Biochemist: The target is a bacterial HTH arsR-type domain-containing protein: MVQYLSHRLDASFAALSDPTRRGVLEQLGYADASISDLAERFHMTLTGMKKHVSLLEAAGLVTTEKIGRVRICRLGRGMLDTEAAWIEQQRRIWTERFDALDAIVQELKQGDTQ

The starting binder is an antibody Fv, numbered sequentially along each chain: VH: QVQLQESGPGLVKPSETLSLTCTVSGFSVSRDNWHWVRQAPGKGLEWLGVIDKRGRTNYNTPFTSRLTISVDTSKNQFSLKLSSVTAADTAVYYCARYSNLYLYHWGQGTLVTVSS VL: EIVLTQSPDFQSVTPKEKVTITCRASQSIGRYLHWYQQKPDQSPKLLIKHGTSLISGIPSRFSGSGSGTDFTLTINSLEAEDAATYYCQQDKNRQFTFGQGTKLEIK

Computed backbone of the complex, before any changes:
């Protein structure tokens, strides 16, 4: 379970580290699109866009479906839930550390005035 | 084979609500994004808004207080309501399907006249 | 708001001539631009998607070029049936806009 969650987060963050793949996710947030139309909008080859979509799909961030001769790309269900939870946990940890530091600073100030 | 057809009253009185329905055939209304566009006589095309496959709406800014777009999946339809109309809202109203990042399928349009 | 400005507003053209219609966006929109043809009493008809890509079934005399802010629709060897009003449209953001239109008439 822990190993599985670590590998999922690694795949997700690796997929998100590329500006093209983030742009693809933003477009799919507006509407589903074929891989060929995504390639045209991002001014790249079909092969290049297929590589990006494959990485996003492997990370669970998108799904694809063949409808006729066209492969349609869509946002993945439950998208970014695990990633958001991890980020929020880190933010809580950071907040707790800063609050503890602030308390120490206030104690030192009180000691200086006394 | 996807077809869109607008329907509704052709005449609406000032201050009342304009209500139109777009009937979709050959495709499920729940699976794509559906737009309304209008064209006043002798004028250009004006985008009104969209309802997406998740039911979220986005409206052209001047219309945000008066416009409602909704979906009825049981009838495979989506609808437009524009409240507090004036003569300036007289136009041909088009429904359109946004698929693959462009508007390809359009209804034939229906003229709505706002007059006393 | 992304404003699309077409030029010219109106043009009267001899058959078989080359026609160029321009669309200028108020900010960069990449390739998020589409061209439509509208004949009297008809719905808009998509001609060009993503700035340059011809829609299946549209005659090859139509072509699109440009990206960013400056886009061009070209009709090589104009035909009588090309008399129509032409619109550009952007979908870069969730506030879609159309150009004001270019009316094309045949002499």
């Amino acid at each position: 379970m822990v190993q599985y969650l670590s590998h999922r987060l690694d795949a997700s963050f690796a997929a998100l580290s590329d500006p093209t793949r983030r742009g693809v996710l933003e477009q799919l947030g507006y509407a589903d699109a074929s891989i060929s139309d995504l390639a045209e909008r991002f001014h790249m080859t079909l092969t290049g866009m297929k590589k990006h979509v494959s990485l996003l799909e492997a990370a669970g961030l998108v799904t694809t479906e063949k409808i006729g001769r066209v492969r349609i790309c869509r946002l993945g269900r439950g998208m970014l839930d695990t990633e958001a939870a991890w980020i929020e946990q880190q933010r809580r940890i950071w907040t707790e550390r800063f609050d503890a530091l602030d308390a120490i600073v206030q104690e030192l100030k009180q000691g200086d005035t006394q | 084979q996807v077809q869109l057809q607008e329907s509704g009253p052709g005449l609406v009185k000032p201050s009342e609500t304009l209500s139109l329905t777009c009937t979709v055939s050959g495709f499920s209304v729940s699976r794509d994004n559906w737009h309304w566009v209008r064209q006043a006589p002798g004028k250009g095309l004006e985008w009104l808004g969209v309802i997406d496959k998740r039911g979220r709406t986005n409206y052209n800014t001047p219309f945000t207080s008066r416009l409602t777009i909704s979906v009825d999946t049981s009838k495979n339809q989506f609808s437009l309501k524009l409240s507090s109309v004036t003569a300036a809202d007289t136009a041909v109203y088009y429904c359109a399907r946004y698929s693959n990042l462009y508007l390809y399928h359009w209804g034939q349009g229906t003229l709505v006249t706002v007059s006393s | 708001e992304i404003v699309l400005t077409q030029s010219p507003d109106f043009q009267s053209v001899t058959p078989k001539e080359k026609v160029t219609i321009t669309c200028r966006a108020s900010q960069s929109i990449g390739r998020y631009l589409h061209w439509y043809q509208q004949k009297p009493d008809q719905s808009p008809k998509l001609l060009i998607k993503h700035g340059t890509s011809l829609i299946s079934g549209i005659p090859s005399r139509f072509s699109g070029s440009g990206s960013g802010t400056d886009f061009t629709l070209t009709i090589n060897s104009l035909e009588a049936e090309d008399a129509a009003t032409y619109y550009c449209q952007q979908d870069k953001n969730r506030q879609f806009t159309f150009g004001q239109g270019t009316k094309l008439e045949i002499k």

How does it sit?

Structural biologist: VH lies against the target loop around A31 to S34, with VH L101 reaching across to target R41. VL meets the helix carrying target D37, E40 and R41, along with nearby Q27, Y30 and H43. All structures and outcomes here are computed predictions and may not reflect real binding.

Biochemist: VL D91 holds target R41 through a salt bridge and a backbone hydrogen bond. Does VL D91→Q make a better binder?

Structural biologist: No, a far worse one is predicted, with no reliable pose. Glutamine can hydrogen-bond but is neutral and longer, so the likely cost is the charge pairing with that arginine.

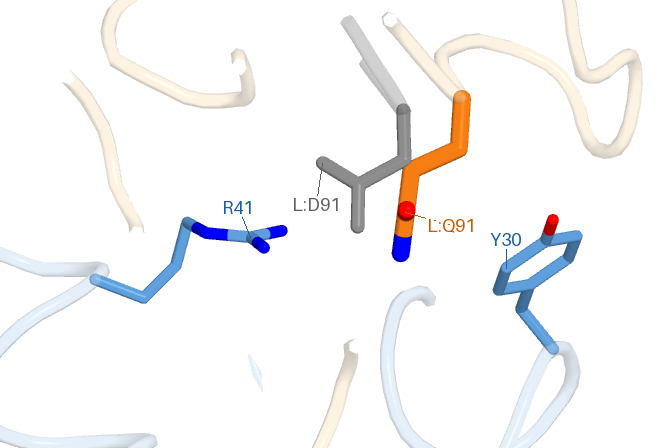
VL D91→Q beside target Y30 and R41, with the old side chain gray, the new one orange and target residues blue. These views use one predicted model apiece and draw its polar contacts as dashes; the text follows the consensus of the predictions, so the two can differ.

Biochemist: Take VH R54→I, R56→E and Y102→L with VL Y32→N. In VH, R54 grazes target L75, R56 hydrogen-bonds to the backbone of target G29, and Y102 brushes target D37. VL Y32 rests against target Q27 and R41. Is this design a weaker or stronger partner?

Structural biologist: Much weaker, by prediction, and it cannot be placed with confidence. Lost packing at VL 32 or the charge reversal at VH 56 could contribute, but the four mutations cannot be separated.

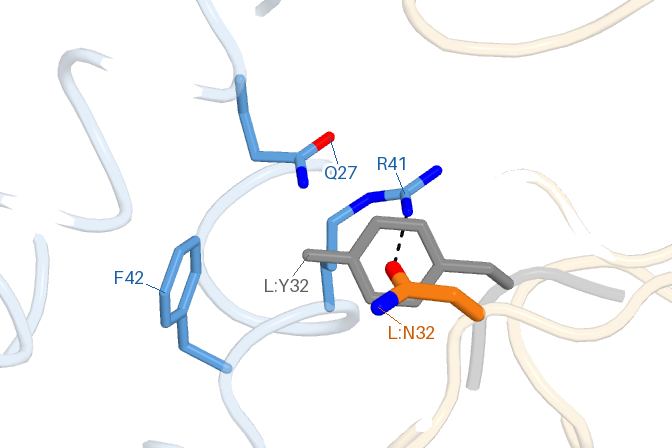
VL Y32→N with target Q27, R41 and F42.

Biochemist: VL Y32 contacts target Q27 and R41, and VL S53 hydrogen-bonds to target E40. Do VL Y32→K and S53→T improve binding?

Structural biologist: No, predicted binding stays about the same, so the baseline stands. The lysine lies against target R41 but loses Q27, while the threonine touches target E40 without the hydrogen bond. VL R31 also gains contact with target R41. Lysine's long carbon chain may partly stand in for the ring.

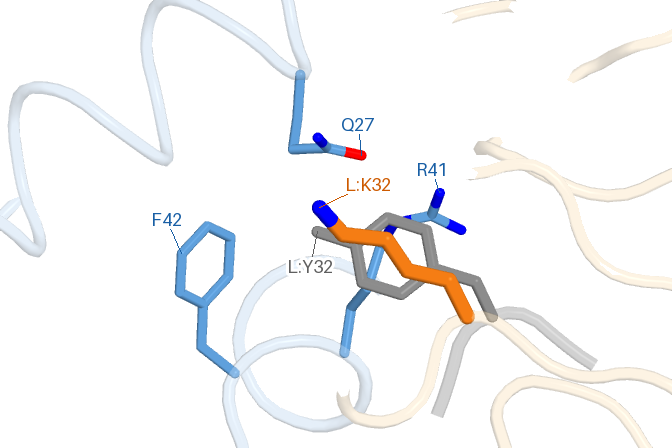
VL Y32→K with target Q27, R41 and F42.

Biochemist: VL R31 leans on target H43 and hydrogen-bonds to it, and framework residue VL K49 forms a salt bridge with target D37. After VL R31→D and K49→R, how well does it bind?

Structural biologist: Probably far less well, as the prediction finds no settled pose. An added acid near target D37 and E40 may be unwelcome, or the bulkier arginine may fit the salt bridge poorly.

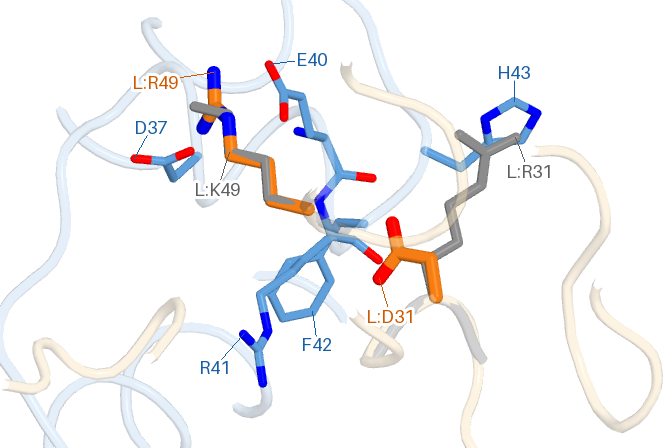
VL R31→D and K49→R overlaid on the baseline pose, with target D37, E40, R41, F42 and H43.

Biochemist: Consider VH D52→N and N100→S with VL R31→N and Y32→F. VH D52 has no steady target contact, and VH N100 hydrogen-bonds to the backbone of target S34. The VL pair touch target H43, Q27 and R41. Does this make a better binder?

Structural biologist: No, it is predicted to be much worse. With no dependable pose, there are no new contacts to show which mutation is responsible.

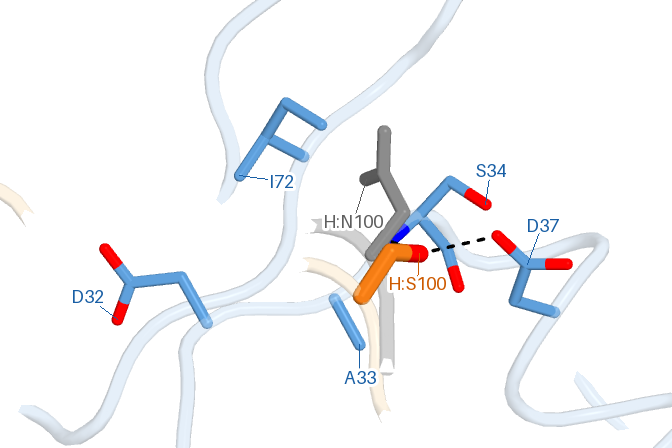
VH N100→S with target D32, A33, S34, D37 and I72.

Biochemist: VH Y98, in CDR-H3, sits against target A31. Is the VH Y98→R design a weaker or stronger partner?

Structural biologist: Far weaker, the prediction suggests, and its placement is uncertain. Alanine offers a small nonpolar surface, which probably suits an aromatic ring better than a charged group.

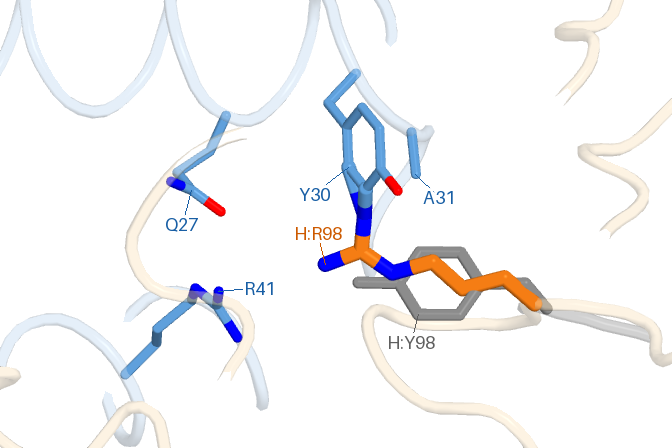
VH Y98→R with target Q27, Y30, A31 and R41.

Biochemist: What about just VH N100→S and VL Y32→F, where the asparagine bonds to target S34 and the tyrosine covers target Q27 and R41? Does binding improve?

Structural biologist: Yes, predicted binding goes up, and this becomes the baseline. VH S100 keeps the bond to the target S34 backbone, adds hydrogen bonds to the S34 and D37 side chains, and pairs backbone to backbone with target D32. VL F32 retains its packing and adds target F42. VH Y102 now rests on target D37, and VL K49 gains a salt bridge to target E40.

A shorter polar side chain and a more hydrophobic ring may allow a closer fit, though neither can be credited alone. The earlier loss with this pair therefore seems to involve VH D52→N, VL R31→N or both.

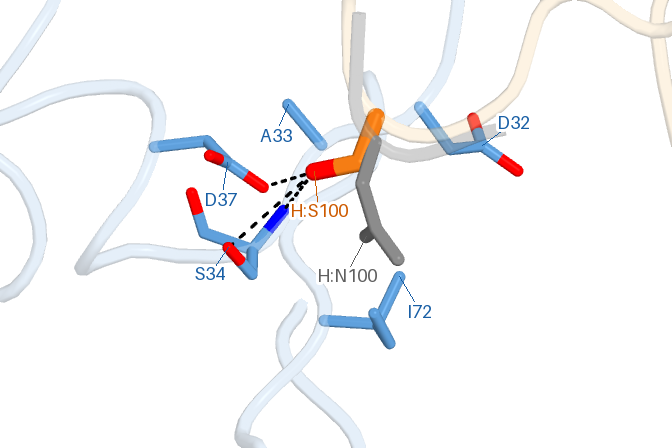
VH N100→S among target D32, A33, S34, D37 and I72.

Biochemist: VH N33 hydrogen-bonds to the backbone of target Y30, and VL S53 to the side chain of target E40. After VH N33→L and VL S53→Y, how well does it bind?

Structural biologist: Much less well, by prediction. The leucine meets target Y30 and A31, and the tyrosine meets target E40, but both hydrogen bonds disappear, as does VL H50's packing against target D37. The added bulk probably fails to repay the loss of those polar partners.

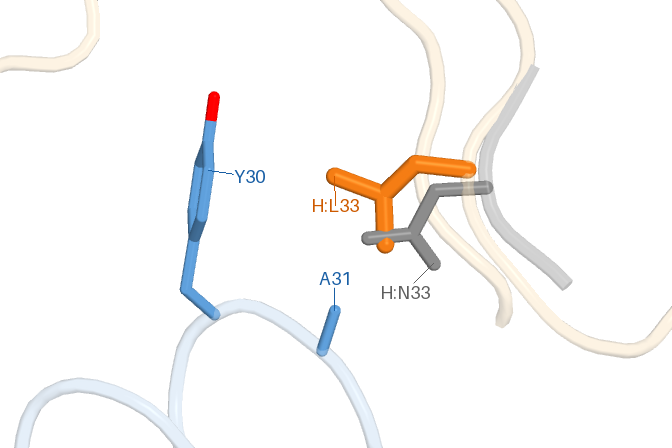
VH N33→L with target Y30 and A31.

Biochemist: VL R94, in CDR-L3, lies against target Y30. Does VL R94→G make a better binder?

Structural biologist: Yes, it is predicted to, and the mutation joins the baseline. Glycine hardly reaches target Y30, but VH L101 gains target A31, and the VL K92 backbone hydrogen-bonds to target Q27. Removing a large side chain may let the surrounding loops settle closer.

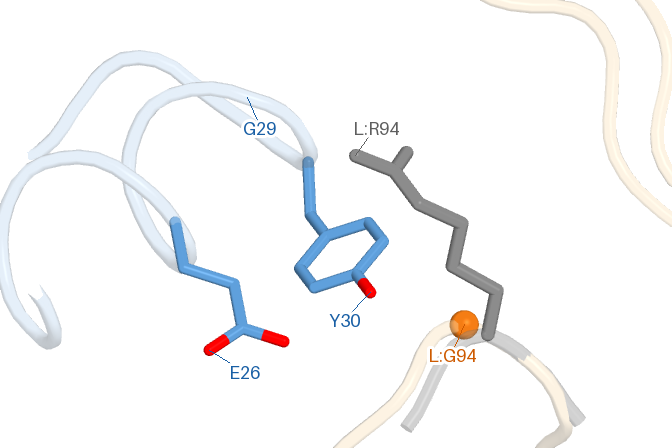
VL R94→G with target E26, G29 and Y30.

Biochemist: Now VH S100→H and L101→T with VL S53→R and N93→W. VH S100 bonds to target D32, S34 and D37, and VH L101 nestles among target Q27, A31, A33 and R41. VL S53 bonds to target E40, and the VL N93 backbone to target Y30. Weaker or stronger?

Structural biologist: Far weaker is the expectation, with no convincing pose. Three side chains grow while a central leucine becomes smaller and polar, so crowding and lost hydrophobic contact are both plausible.

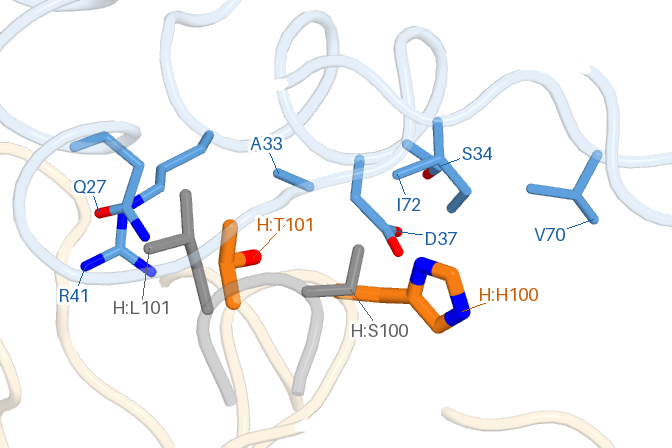
VH L101→T and S100→H with target Q27, A33, S34, D37, R41, V70 and I72.

Biochemist: VH S100 has those same bonds, and VL R31 has its packing and hydrogen bond with target H43. Do VH S100→K and VL R31→Y improve binding?

Structural biologist: No, modelled binding is about the same, and neither is kept. The lysine touches target D37 and the tyrosine target H43, without the old hydrogen bonds. VH L101 trades target Q27 and A31 for D37 and L38, VH Y102 loses target D37, and the VL H50 backbone bonds to target H43. The gains seem to offset the losses.

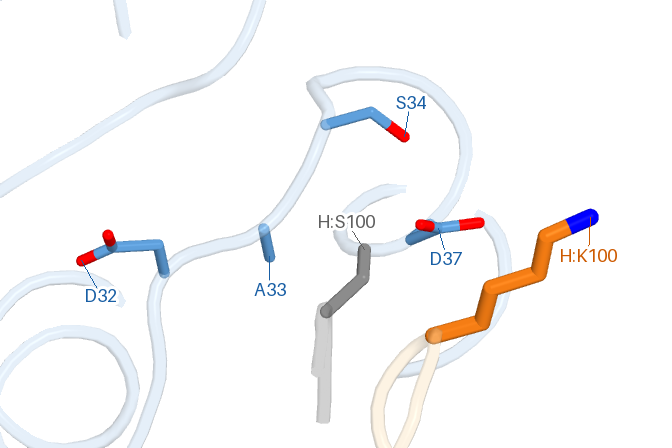
VH S100→K with target D32, A33, S34 and D37.

Biochemist: VL N93 hydrogen-bonds through its backbone to target Y30. After VL N93→S, how well does the design bind?

Structural biologist: It is expected to bind far less well. The serine only grazes target Y30, and VL K92 loses its bond to target Q27. Both lost bonds use the binder's backbone, so in this baseline the asparagine may help shape the loop.

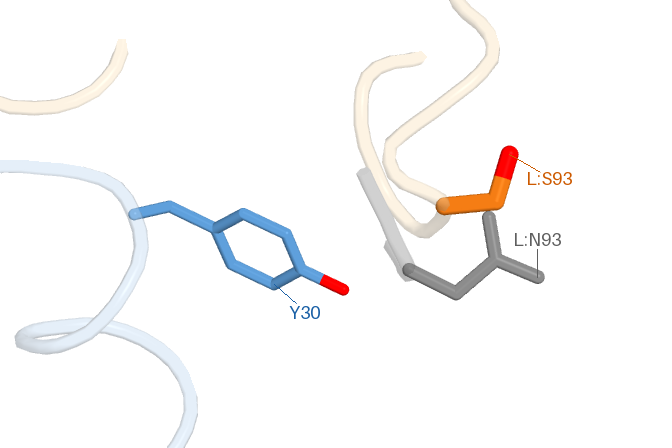
VL N93→S with target Y30.

Biochemist: Take VH T57→P with VL R31→Y, N93→S and F96→L. VL R31 bonds to target H43 and VL N93 to target Y30, while the other two make no steady target contact. Does this make a better binder?

Structural biologist: Yes, by prediction, and all four enter the baseline. VL Y31 rests on target H43, VL S93 again only grazes target Y30, and VH L101 gains contact with that tyrosine. VH P57 and VL L96 still lack steady target contacts. The contacts don't explain why VL N93→S is tolerated here, though its companions may alter how the loops sit.

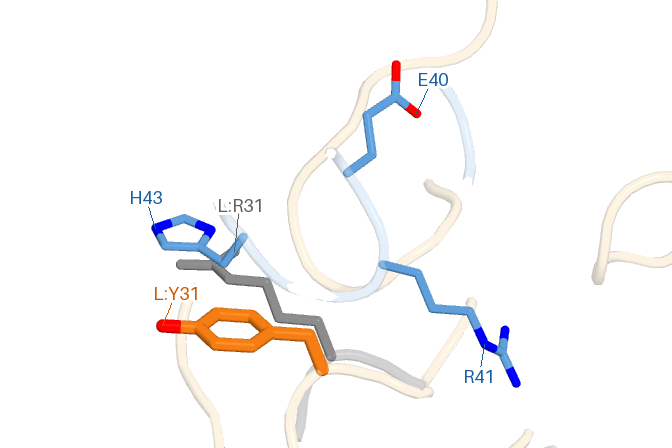
VL R31→Y with target E40, R41 and H43.

Biochemist: VL H50 hydrogen-bonds to target D37 and R41 and lies against E40 and R41. Is the VL H50→D design a weaker or stronger partner?

Structural biologist: Much weaker, it appears from the prediction, which gives no trustworthy pose. Aspartate would put a negative charge beside two target acids, and that repulsion probably outweighs any attraction to target R41.

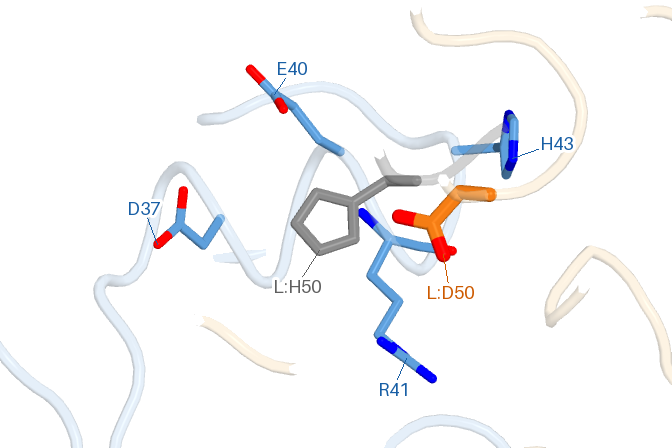
VL H50→D with target D37, E40, R41 and H43.

Biochemist: VL S53 touches target E40 and hydrogen-bonds to it. Does VL S53→T improve binding?

Structural biologist: No, predicted binding stays about level, and serine remains. Threonine keeps the contact without the hydrogen bond, suggesting that this bond is dispensable.

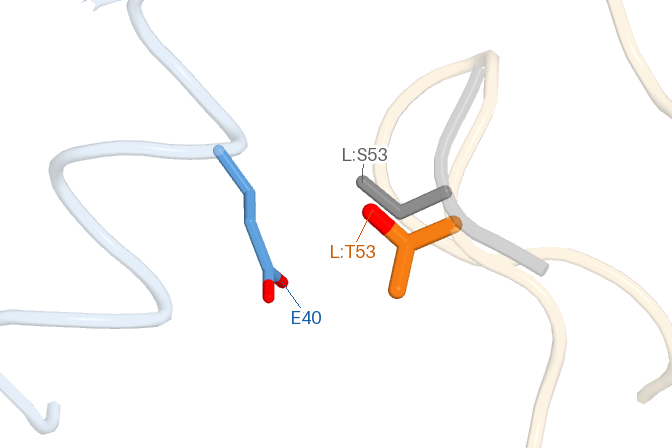
VL S53→T with target E40.

Biochemist: Which design comes out best?

Structural biologist: The one with VH T57→P and N100→S plus VL R31→Y, Y32→F, N93→S, R94→G and F96→L. It has a confident modelled interface and is predicted to bind far better than the start: VH: QVQLQESGPGLVKPSETLSLTCTVSGFSVSRDNWHWVRQAPGKGLEWLGVIDKRGRPNYNTPFTSRLTISVDTSKNQFSLKLSSVTAADTAVYYCARYSSLYLYHWGQGTLVTVSS VL: EIVLTQSPDFQSVTPKEKVTITCRASQSIGYFLHWYQQKPDQSPKLLIKHGTSLISGIPSRFSGSGSGTDFTLTINSLEAEDAATYYCQQDKSGQLTFGQGTKLEIK

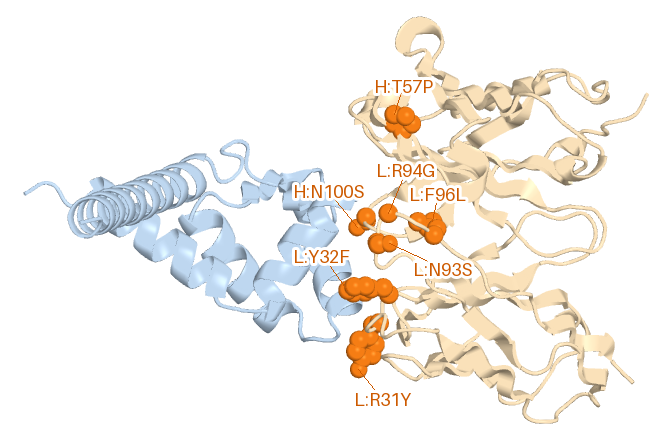
The whole final complex, with the target pale blue, the binder pale orange and side chains that differ from the start as orange spheres.

Biochemist: So what does this target want from a binder?

Structural biologist: Along the target's charged helix, the predictions favor an acid at VL 91 for R41, histidine at VL 50 between D37 and R41, and, less certainly, lysine at VL 49 for D37 and E40. Around target Y30 and A31, they favor tyrosine at VH 98, with leucine at VH 101 spreading its contacts as far as target R41. Small, polar serine at VH 100 and phenylalanine at VL 32 help as a pair, and glycine helps at VL 94. VL 53 accepts serine or threonine.

They argue against glutamine at VL 91, an acid at VL 50, arginine at VH 98, and enlarging VH 33 and VL 53 together. Serine at VL 93 is costly alone yet belongs to the best design, so it needs judging alongside the mutations that accompany it.